# Designing a nanobody against a DUF952 protein

How can a binder cover acidic side chains that prefer water while also fitting the hydrophobic surface beside them? A DUF952 domain-containing protein from Chitinophagaceae poses this problem where a carboxylate-rich helix lies next to strands bearing nonpolar residues.

Target sequence: MDSQVIYHLTTVEEWEDAQDKGSYEPPSFQREGFVHCCTQEQLESVQERHFKGQENLVKLVIDPSLLNQKLQYDRDEQLQQEFPHVYGPLNLSAVIEIVFLAPITSDKENIDNRRVD

Starting nanobody: QLQLVESGGGLVQAGGSLRLSCTASGRTGTMGWFRQGPGKEREFVARIRWSGSKTYYADSVKGRFTISRDNAKNTLYLQMNSLKSEDTAVYYCAARDVLSVTSPGEYSSWGKGTRVTVSS

Predicted complex (target, then binder):
Amino acid sequence: MDSQVIYHLTTVEEWEDAQDKGSYEPPSFQREGFVHCCTQEQLESVQERHFKGQENLVKLVIDPSLLNQKLQYDRDEQLQQEFPHVYGPLNLSAVIEIVFLAPITSDKENIDNRRVD
Amino acid sequence: QLQLVESGGGLVQAGGSLRLSCTASGRTGTMGWFRQGPGKEREFVARIRWSGSKTYYADSVKGRFTISRDNAKNTLYLQMNSLKSEDTAVYYCAARDVLSVTSPGEYSSWGKGTRVTVSS
């Protein structure tokens, strides 16, 4: 019943484009047919792997119960983890919170896994 | 509540130039300028995305007006060149809040406006 929220990381520019269009379709969507999301536990890794040093990054907080498309957890064979994928355009009404994220710096090669303020 | 304060309006001769400013009280997404002339409905003038990478202009001002922004100062600008009497209006600043969801074409915050009068 209580589904945990899932997250999507994107830039302010891409988020503004979604608001102009009325739905969110990242560039990879046409090729792959789904929107890449992640769990709370996967967030830092996704940011580090895909958005290191990225300015103007936002975290979209998504309530899965409000999605109008299929949510499916798919295995990433390289990472040996399941990631939530939304199979269709992300309806904006499912986004319940948006948060600016500070960039991850390149000089933290051995980052402690403690919480980041 | 995001606050927008316009400045820079005034009286200017036709063919002249004027620069409007709008200072936001916090971080914004897309920002734009609208205007309302005497006896007319408010109309779109220009808008600019957060990054500055995309700008859009009404046909009536294209080539004469330039929108820009300085995100370090939370400030939006409208450079108005080659002004005509039909540019006489109250000019309004508008902003979309990045941290909220809005309908396409809607702006969540509006300034009180600054008056521009273009004399012959």
């Amino acid at each position: 019943m209580d589904s945990q929220v899932i997250y999507h990381l994107t830039t302010v520019e891409e988020w503004e484009d979604a608001q102009d269009k009325g739905s969110y379709e990242p560039p990879s969507f046409q090729r792959e047919g789904f929107v890449h999301c992640c769990t709370q536990e996967q967030l830092e890794s996704v940011q580090e792997r895909h958005f290191k040093g990225q300015e103007n990054l936002v975290k979209l907080v998504i309530d899965p119960s409000l999605l109008n498309q299929k949510l499916q957890y798919d295995r990433d064979e390289q990472l040996q983890q399941e990631f939530p994928h939304v199979y269709g355009p992300l309806n904006l009404s499912a986004v319940i919170e948006i948060v600016f994220l500070a960039p991850i710096t390149s000089d933290k090669e051995n980052i402690d896994n403690r919480r980041v303020d | 509540q995001l606050q927008l304060v316009e400045s820079g309006g005034g009286l200017v001769q036709a063919g002249g130039s004027l620069r409007l400013s709008c200072t936001a009280s916090g971080r914004t997404g897309t920002m734009g300028w609208f205007r309302q002339g005497p006896g007319k409905e408010r109309e779109f003038v220009a808008r600019i995305r957060w990054s500055g990478s995309k700008t859009y202009y009404a046909d009536s001002v294209k080539g004469r007006f330039t929108i820009s922004r300085d995100n370090a100062k939370n400030t939006l600008y409208l450079q108005m060149n080659s002004l005509k009497s039909e540019d006489t209006a109250v000019y309004y600043c508008a902003a979309r809040d990045v941290l909220s969801v809005t309908s396409p074409g809607e702006y969540s915050s509006w300034g009180k406006g600054t008056r521009v009068t273009v004399s012959s």

All structures and binding outcomes here are computational estimates, and none has been measured. Numbering is sequential along each chain, without an antibody scheme. Each step mutates the best binder so far, called the reference, mostly in its three binding loops, CDR1 to CDR3.

## Step 1: Thr30Tyr + Trp50Thr + Pro104Asn

Problem: Binder Thr30 and Trp50 hydrogen-bond to target Glu16, Trp50 also touches target Val12 and Asn56, and Pro104 meets target Asp20. If we make Thr30Tyr + Trp50Thr + Pro104Asn, do we lose affinity?

Solution: No, predicted affinity is kept, and the reference stays. Tyr30 and Thr50 both hydrogen-bond to target Glu16, while Asn104 makes no lasting contact. Target Asp20 gains hydrogen bonds from binder Tyr30 and Tyr56 but loses its salt bridge to binder Arg96, so gains and losses may cancel.

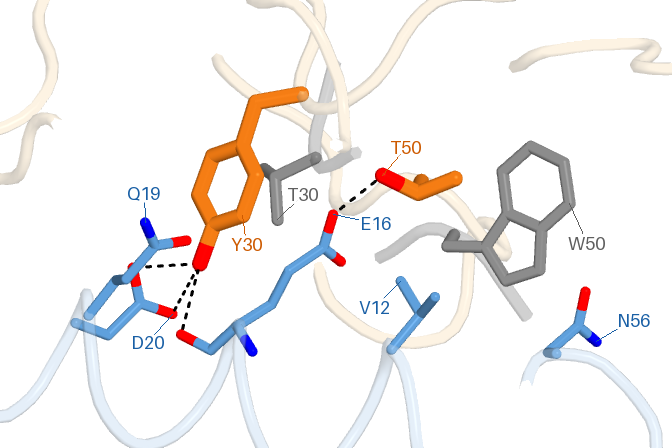
Trp50Thr and Thr30Tyr, with old side chains gray, new ones orange, and target Val12, Glu16, Gln19, Asp20 and Asn56 blue. Each close-up shows one of several predicted models, with close polar atoms joined by dashes; the text counts only contacts that most of the models share.

## Step 2: Trp50Tyr

Problem: In CDR2, Trp50 rests against target Val12 and Asn56. Were the binder to carry Trp50Tyr, how would it fare?

Solution: Better than the reference, by prediction, so Trp50Tyr is carried forward. Tyr50 touches and hydrogen-bonds to target Asn56, and binder Val101 trades target Trp15 for Glu97 and Ile98. A side chain less bulky than tryptophan may fit more easily.

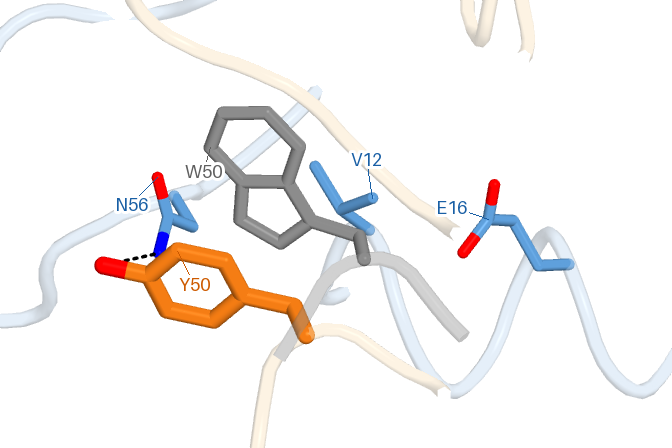
Trp50Tyr with target Val12, Glu16 and Asn56.

## Step 3: Pro104Lys

Problem: Pro104, in CDR3, now lies against target Gln19. Is binding lost with Pro104Lys?

Solution: Yes, predicted binding declines, and proline stays. Lys104 only grazes target Gln19 and forms no salt bridge. Proline's rigid ring may help shape the loop.

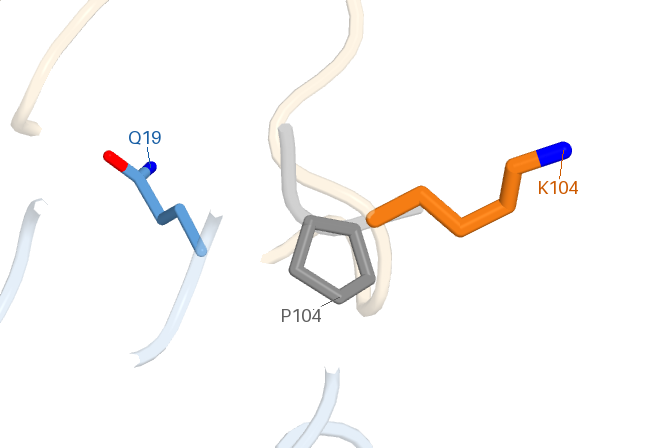
Pro104Lys near target Gln19, with the old binder overlaid on the new pose.

## Step 4: Arg27Ile + Ser100Ala

Problem: Arg27, in CDR1, leans on target Phe100, while the binder's own Ser100 skims target Gln19 and Ile98. Might Arg27Ile + Ser100Ala make this a weaker binder?

Solution: Yes, a weaker binder is predicted, and both mutations are dropped. Ile27 still meets target Phe100, and Ala100 brushes target Gln19. Arginine's long, flat-tipped side chain may suit the aromatic ring better, but either mutation could be responsible.

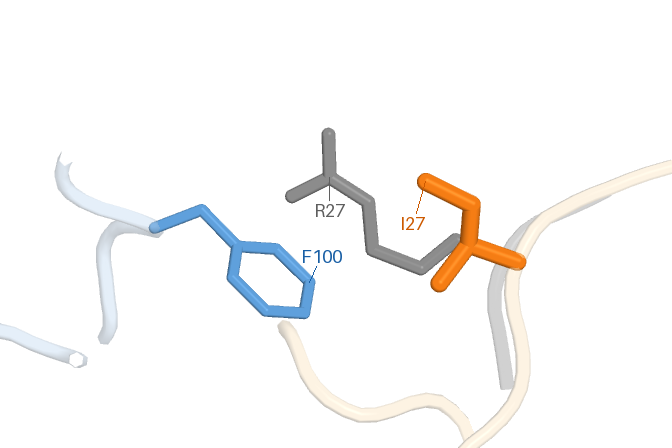
Arg27Ile beside target Phe100, with the old binder overlaid on the new pose.

## Step 5: Gly29Arg + Ser100Asn

Problem: Binder Gly29 scarcely reaches target Val12 and Glu16, and Ser100 skims target Gln19 and Ile98. If we make Gly29Arg + Ser100Asn, do we lose affinity?

Solution: Yes, computed affinity falls, so the reference stands. Arg29 settles on target Phe100 as binder Arg27 leaves it, and Asn100 only grazes target Gln19. The new arginine may simply displace a useful contact.

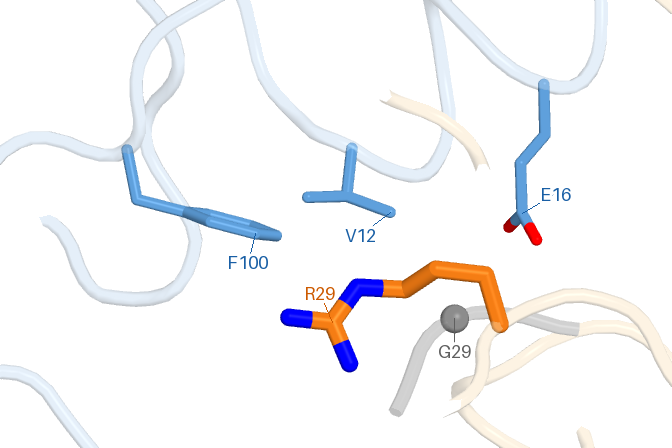
Gly29Arg with target Val12, Glu16 and Phe100.

## Step 6: Thr102Val

Problem: Thr102, in CDR3, has no stable target contact in this reference. Were the binder to carry Thr102Val, swapping a hydroxyl for a methyl, how would it fare?

Solution: It is predicted to fare worse than the reference, which stays. Val102 brushes target Gln19, while binder Pro104 loses its contact there. These small shifts offer no clear explanation.

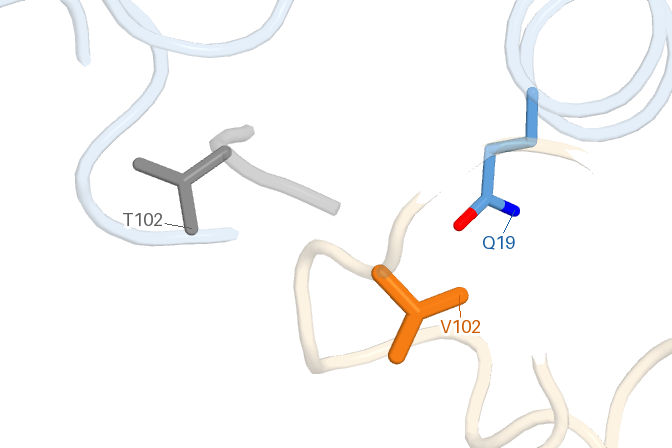
Thr102Val near target Gln19, with the old binder overlaid on the new pose.

## Step 7: Val101Tyr

Problem: Binder Val101 nestles against target Ile96, Glu97 and Ile98. Is binding lost with Val101Tyr?

Solution: Yes, modelled binding declines, and valine stays. The mutant cannot be placed reliably, so its contacts are unknown. Tyrosine may be too large for the space.

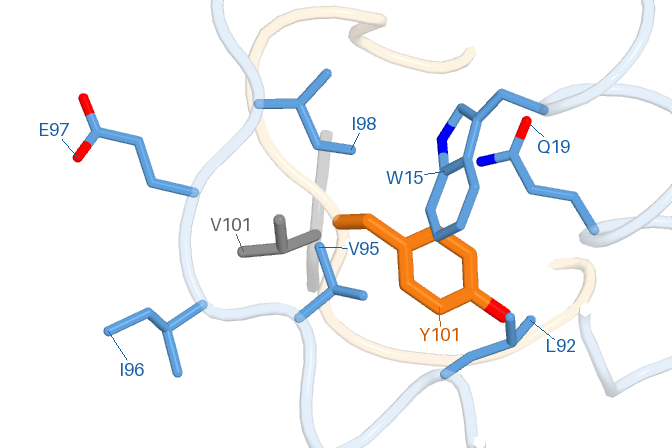
Val101Tyr with target Trp15, Gln19, Leu92 and Val95 through Ile98.

## Step 8: Gly29Thr + Tyr56Trp

Problem: Binder Gly29 hardly meets target Val12 and Glu16, and Tyr56, just past CDR2, has no lasting target contact. Would you say Gly29Thr + Tyr56Trp makes the binder weaker?

Solution: Not weaker; predicted to be stronger, in fact, and this becomes the reference. Thr29 lies against target Glu16 and Gln19, hydrogen-bonding to the latter, while Trp56 finds no regular partner. A small polar side chain plausibly suits the helix surface, but the binder's pose also shifts, and neither mutation is tested alone.

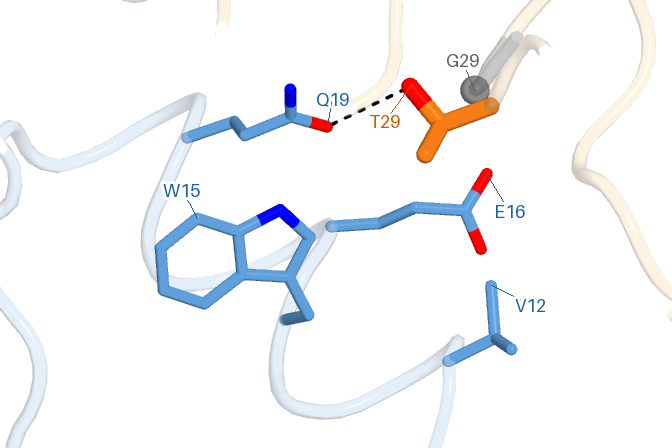
Gly29Thr with target Val12, Trp15, Glu16 and Gln19, the old binder overlaid on the new pose.

## Step 9: Arg49Gly

Problem: Arg49, in CDR2, lies along target Glu16 and forms salt bridges with target Asp17 and Asp20. If we make Arg49Gly, do we lose affinity?

Solution: Yes, predicted affinity falls, and arginine stays. Gly49 scarcely reaches target Glu16, and both salt bridges vanish. The acidic helix probably needs a positive partner here to repay the cost of shedding water.

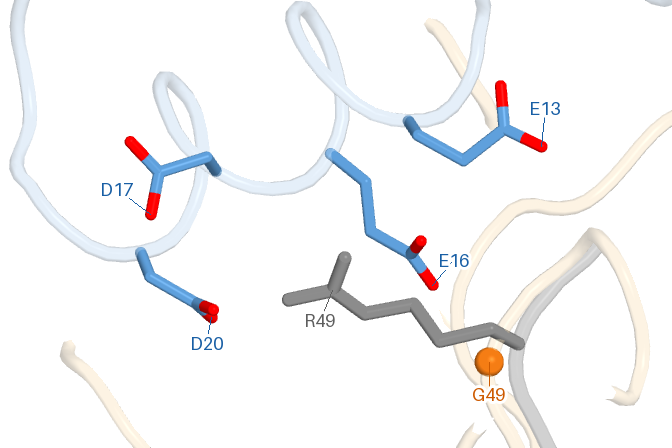
Arg49Gly with target Glu13, Glu16, Asp17 and Asp20.

## Step 10: Thr102Val

Problem: Binder Thr102 now lightly brushes target Gln19 and Asp20. Were this version of the binder to carry Thr102Val, how would it fare?

Solution: It is predicted to fare better than the reference and replaces it. Val102 holds no stable target contact, so contacts do not explain the gain. The same mutation loses in step 6, before Gly29Thr + Tyr56Trp, which suggests that its effect depends on the surrounding sequence and pose.

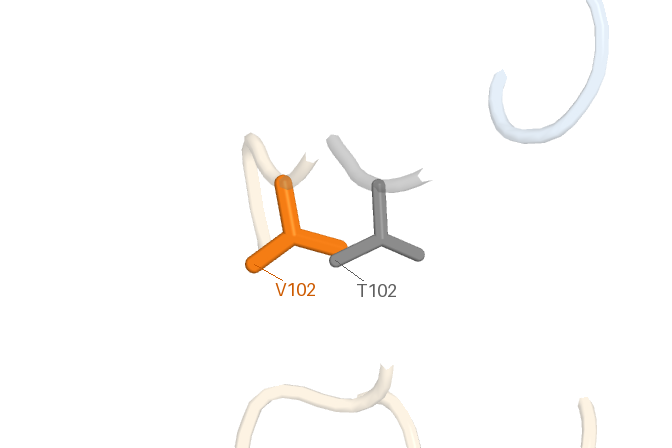
Thr102Val, with no target residue near enough to draw.

## Step 11: Val98Leu + Leu99Tyr + Ser100Lys

Problem: In CDR3, Val98 touches target Ile98 and Phe100 and makes a backbone hydrogen bond with target Trp15. Leu99 covers target Val95 through Ile98, and Ser100 hydrogen-bonds to target Gln19. Is binding lost with Val98Leu + Leu99Tyr + Ser100Lys?

Solution: No, a gain is predicted, and all three join the reference. Leu98 meets target Val58 and Phe100, Tyr99 covers target Ile98 and Phe100, and Lys100 makes only glancing contact. Binder Val101 also picks up target Trp15 and Val95. The larger side chains may fill the hydrophobic surface better, though their contributions cannot be separated.

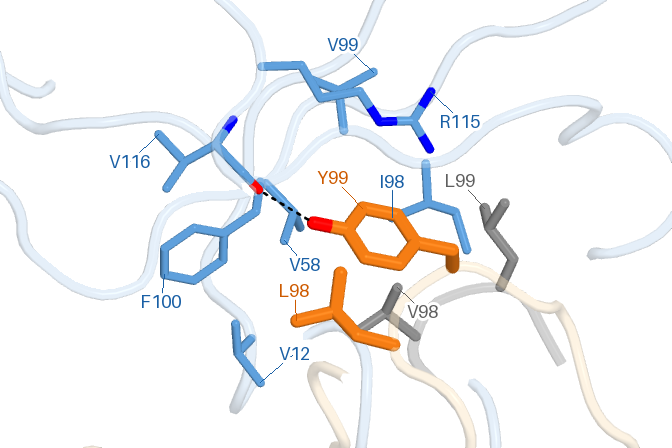
Leu99Tyr and Val98Leu with target residues including Val58, Ile98 and Phe100, the old binder overlaid on the new pose.

## Step 12: Arg27Asn + Arg47Ser + Leu98Ile

Problem: Binder Arg27 rests on target Phe100, Arg47 grazes target Asp20, and Leu98 touches target Val58 and Phe100. Might Arg27Asn + Arg47Ser + Leu98Ile weaken the binder?

Solution: Yes, a far weaker binder is predicted, and the reference stays. Asn27 and binder Ile98 still reach target Phe100, but binder Tyr99 leaves it, the contact with target Val58 goes, and Ser47 has no partner. Poorer packing and the removal of two positive charges near an acidic site may both contribute.

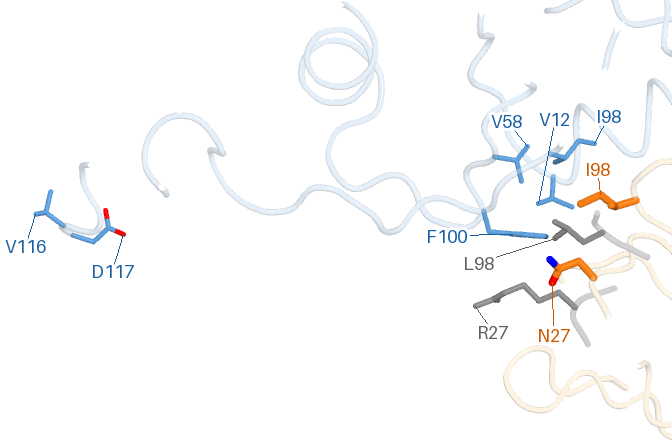
Leu98Ile and Arg27Asn with target residues including Val12, Val58, Ile98 and Phe100.

## Step 13: Thr30Val + Val101Pro

Problem: Binder Thr30 hydrogen-bonds to target Glu16, and Val101 sits among target Trp15, Leu92 and Val95. If we make Thr30Val + Val101Pro, do we lose affinity?

Solution: Yes, computed affinity falls steeply, and neither is kept. Val30 touches target Glu16 without hydrogen bonding, and Pro101 has no lasting contact. Giving up a polar anchor and a hydrophobic one together probably accounts for the drop.

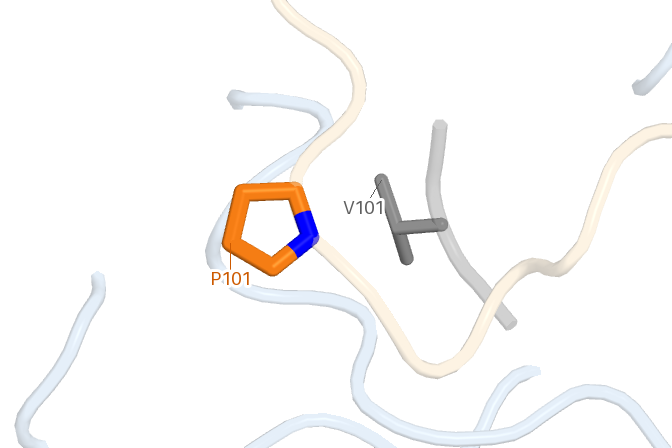
Val101Pro, with no target residue near enough to draw.

## Step 14: Ser103Leu

Problem: Ser103, in CDR3, only skims target Gln19. Were the binder to carry Ser103Leu, how would it fare?

Solution: It is expected to be on par with the reference, which stays. Leu103 likewise skims target Gln19, so its added hydrophobic surface apparently finds little to cover.

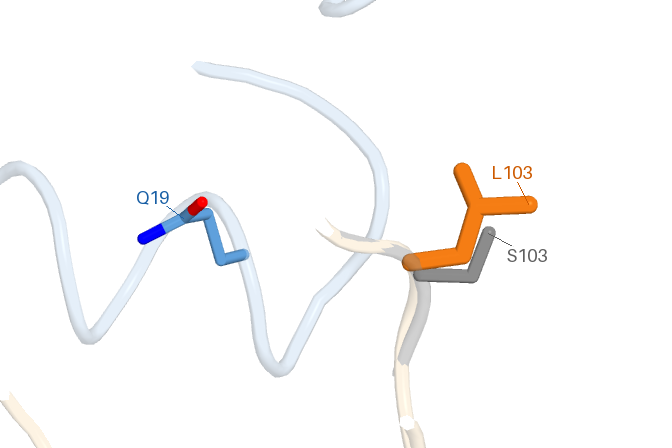
Ser103Leu near target Gln19.

## Step 15: Arg47Pro

Problem: Binder Arg47, in the strand leading into CDR2, just reaches target Asp20. Is binding lost with Arg47Pro?

Solution: Yes, predicted binding declines sharply, and arginine stays. Pro47 has no stable target contact, binder Tyr99 loses target Phe100, and binder Val101 loses target Trp15. Proline may distort the strand and unsettle the loops, and the lost charge may matter too.

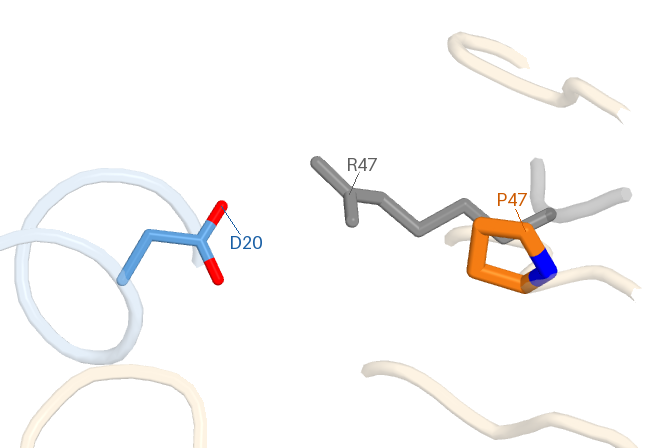
Arg47Pro near target Asp20.

## Step 16: Thr29Ser + Arg49Gly + Pro104Arg

Problem: Binder Thr29 touches target Val12 and Glu16, Arg49 pairs with target Asp17 and Asp20, and Pro104 meets target Asp20 and Gly22. Would you say Thr29Ser + Arg49Gly + Pro104Arg makes the binder weaker?

Solution: Yes, much weaker by prediction, so the reference stands. Ser29 keeps only target Glu16, and Gly49 forms no salt bridges. Arg104 hydrogen-bonds to the backbone of target Asp20 and Lys21, which apparently cannot compensate. Step 9 suggests that Arg49Gly causes part of the loss.

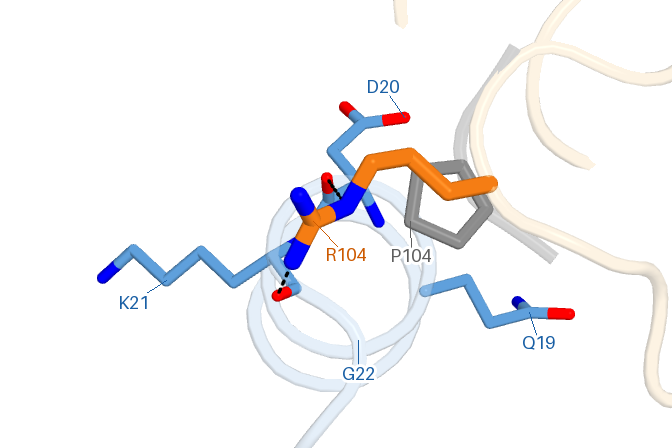
Pro104Arg with target Gln19, Asp20, Lys21 and Gly22.

## Step 17: Arg27Ser + Ser103Thr

Problem: Binder Arg27 leans on target Phe100, and Ser103 brushes target Gln19. If we make Arg27Ser + Ser103Thr, do we lose affinity?

Solution: Yes, modelled affinity falls a long way, and both are dropped. Neither new residue holds a target contact. Since position 103 tolerates leucine, losing Arg27 is the likelier cause, though it is not tested alone.

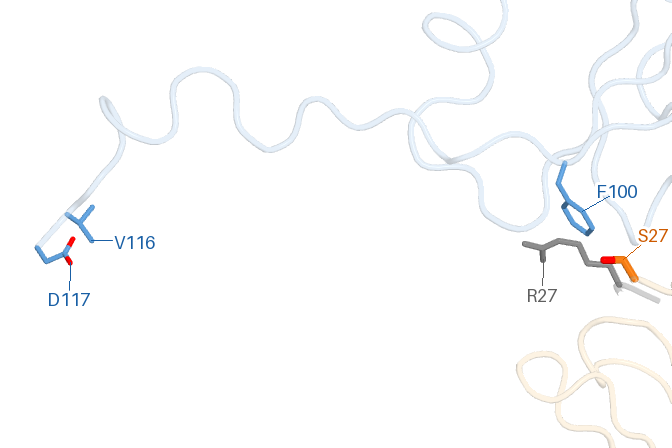
Arg27Ser with target Phe100, Val116 and Asp117.

## Step 18: Tyr50Met

Problem: Binder Tyr50 touches target Val12 and Asn56 and makes a backbone hydrogen bond with target Glu16. Were the binder to carry Tyr50Met, how would it fare?

Solution: On par with the reference, by prediction, so tyrosine stays. Met50 makes the same contacts, and binder Lys54 gains a salt bridge to target Asp17. Packing here seems to need neither a ring nor a hydroxyl.

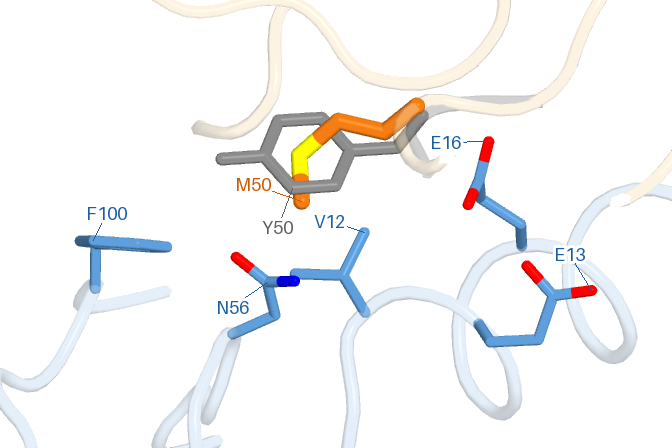
Tyr50Met with target Val12, Glu13, Glu16, Asn56 and Phe100.

## What this target wants from a binder

The best design comes from step 11 and carries Gly29Thr + Trp50Tyr + Tyr56Trp + Val98Leu + Leu99Tyr + Ser100Lys + Thr102Val. It is predicted to bind far better than the start, with a confidently modelled interface.

Final sequence: QLQLVESGGGLVQAGGSLRLSCTASGRTTTMGWFRQGPGKEREFVARIRYSGSKTWYADSVKGRFTISRDNAKNTLYLQMNSLKSEDTAVYYCAARDLYKVVSPGEYSSWGKGTRVTVSS

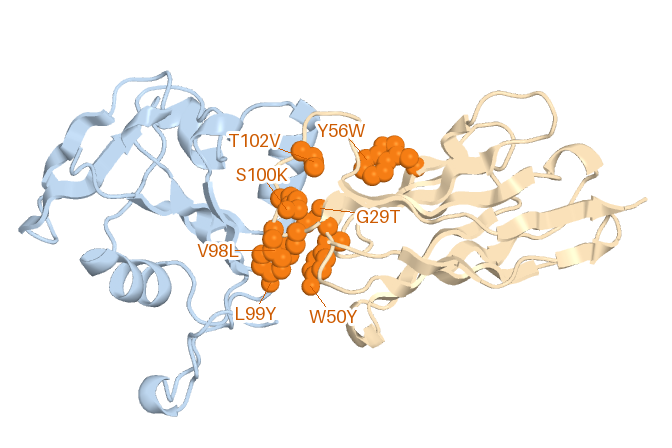
The whole final complex, with the target pale blue, the binder pale orange, and side chains that differ from the start as orange spheres.

Along the acidic helix, the predictions favor well-placed positive charges and small polar side chains. Binder Arg49 pairs with target Asp17 and Asp20, and binder Arg96 also pairs with Asp20. Binder Thr29 lies against target Val12 and Glu16, and Thr30 hydrogen-bonds to that glutamate. Near the helix end, binder Val102 now meets target Gln19, and Pro104 rests on target Asp20 and Gly22.

On the hydrophobic surface, they favor long or bulky side chains around target Phe100, supplied by binder Arg27, Leu98 and Tyr99. Compact binder Val101 suits target Trp15, Leu92 and Val95, and either tyrosine or methionine at binder position 50 suits target Val12 and Asn56.

In the binder, the predictions argue against removing Arg49 and against proline at 47, tyrosine at 101 or lysine at 104. Every combination that replaces Arg27 also fares worse, so they favor keeping that arginine too.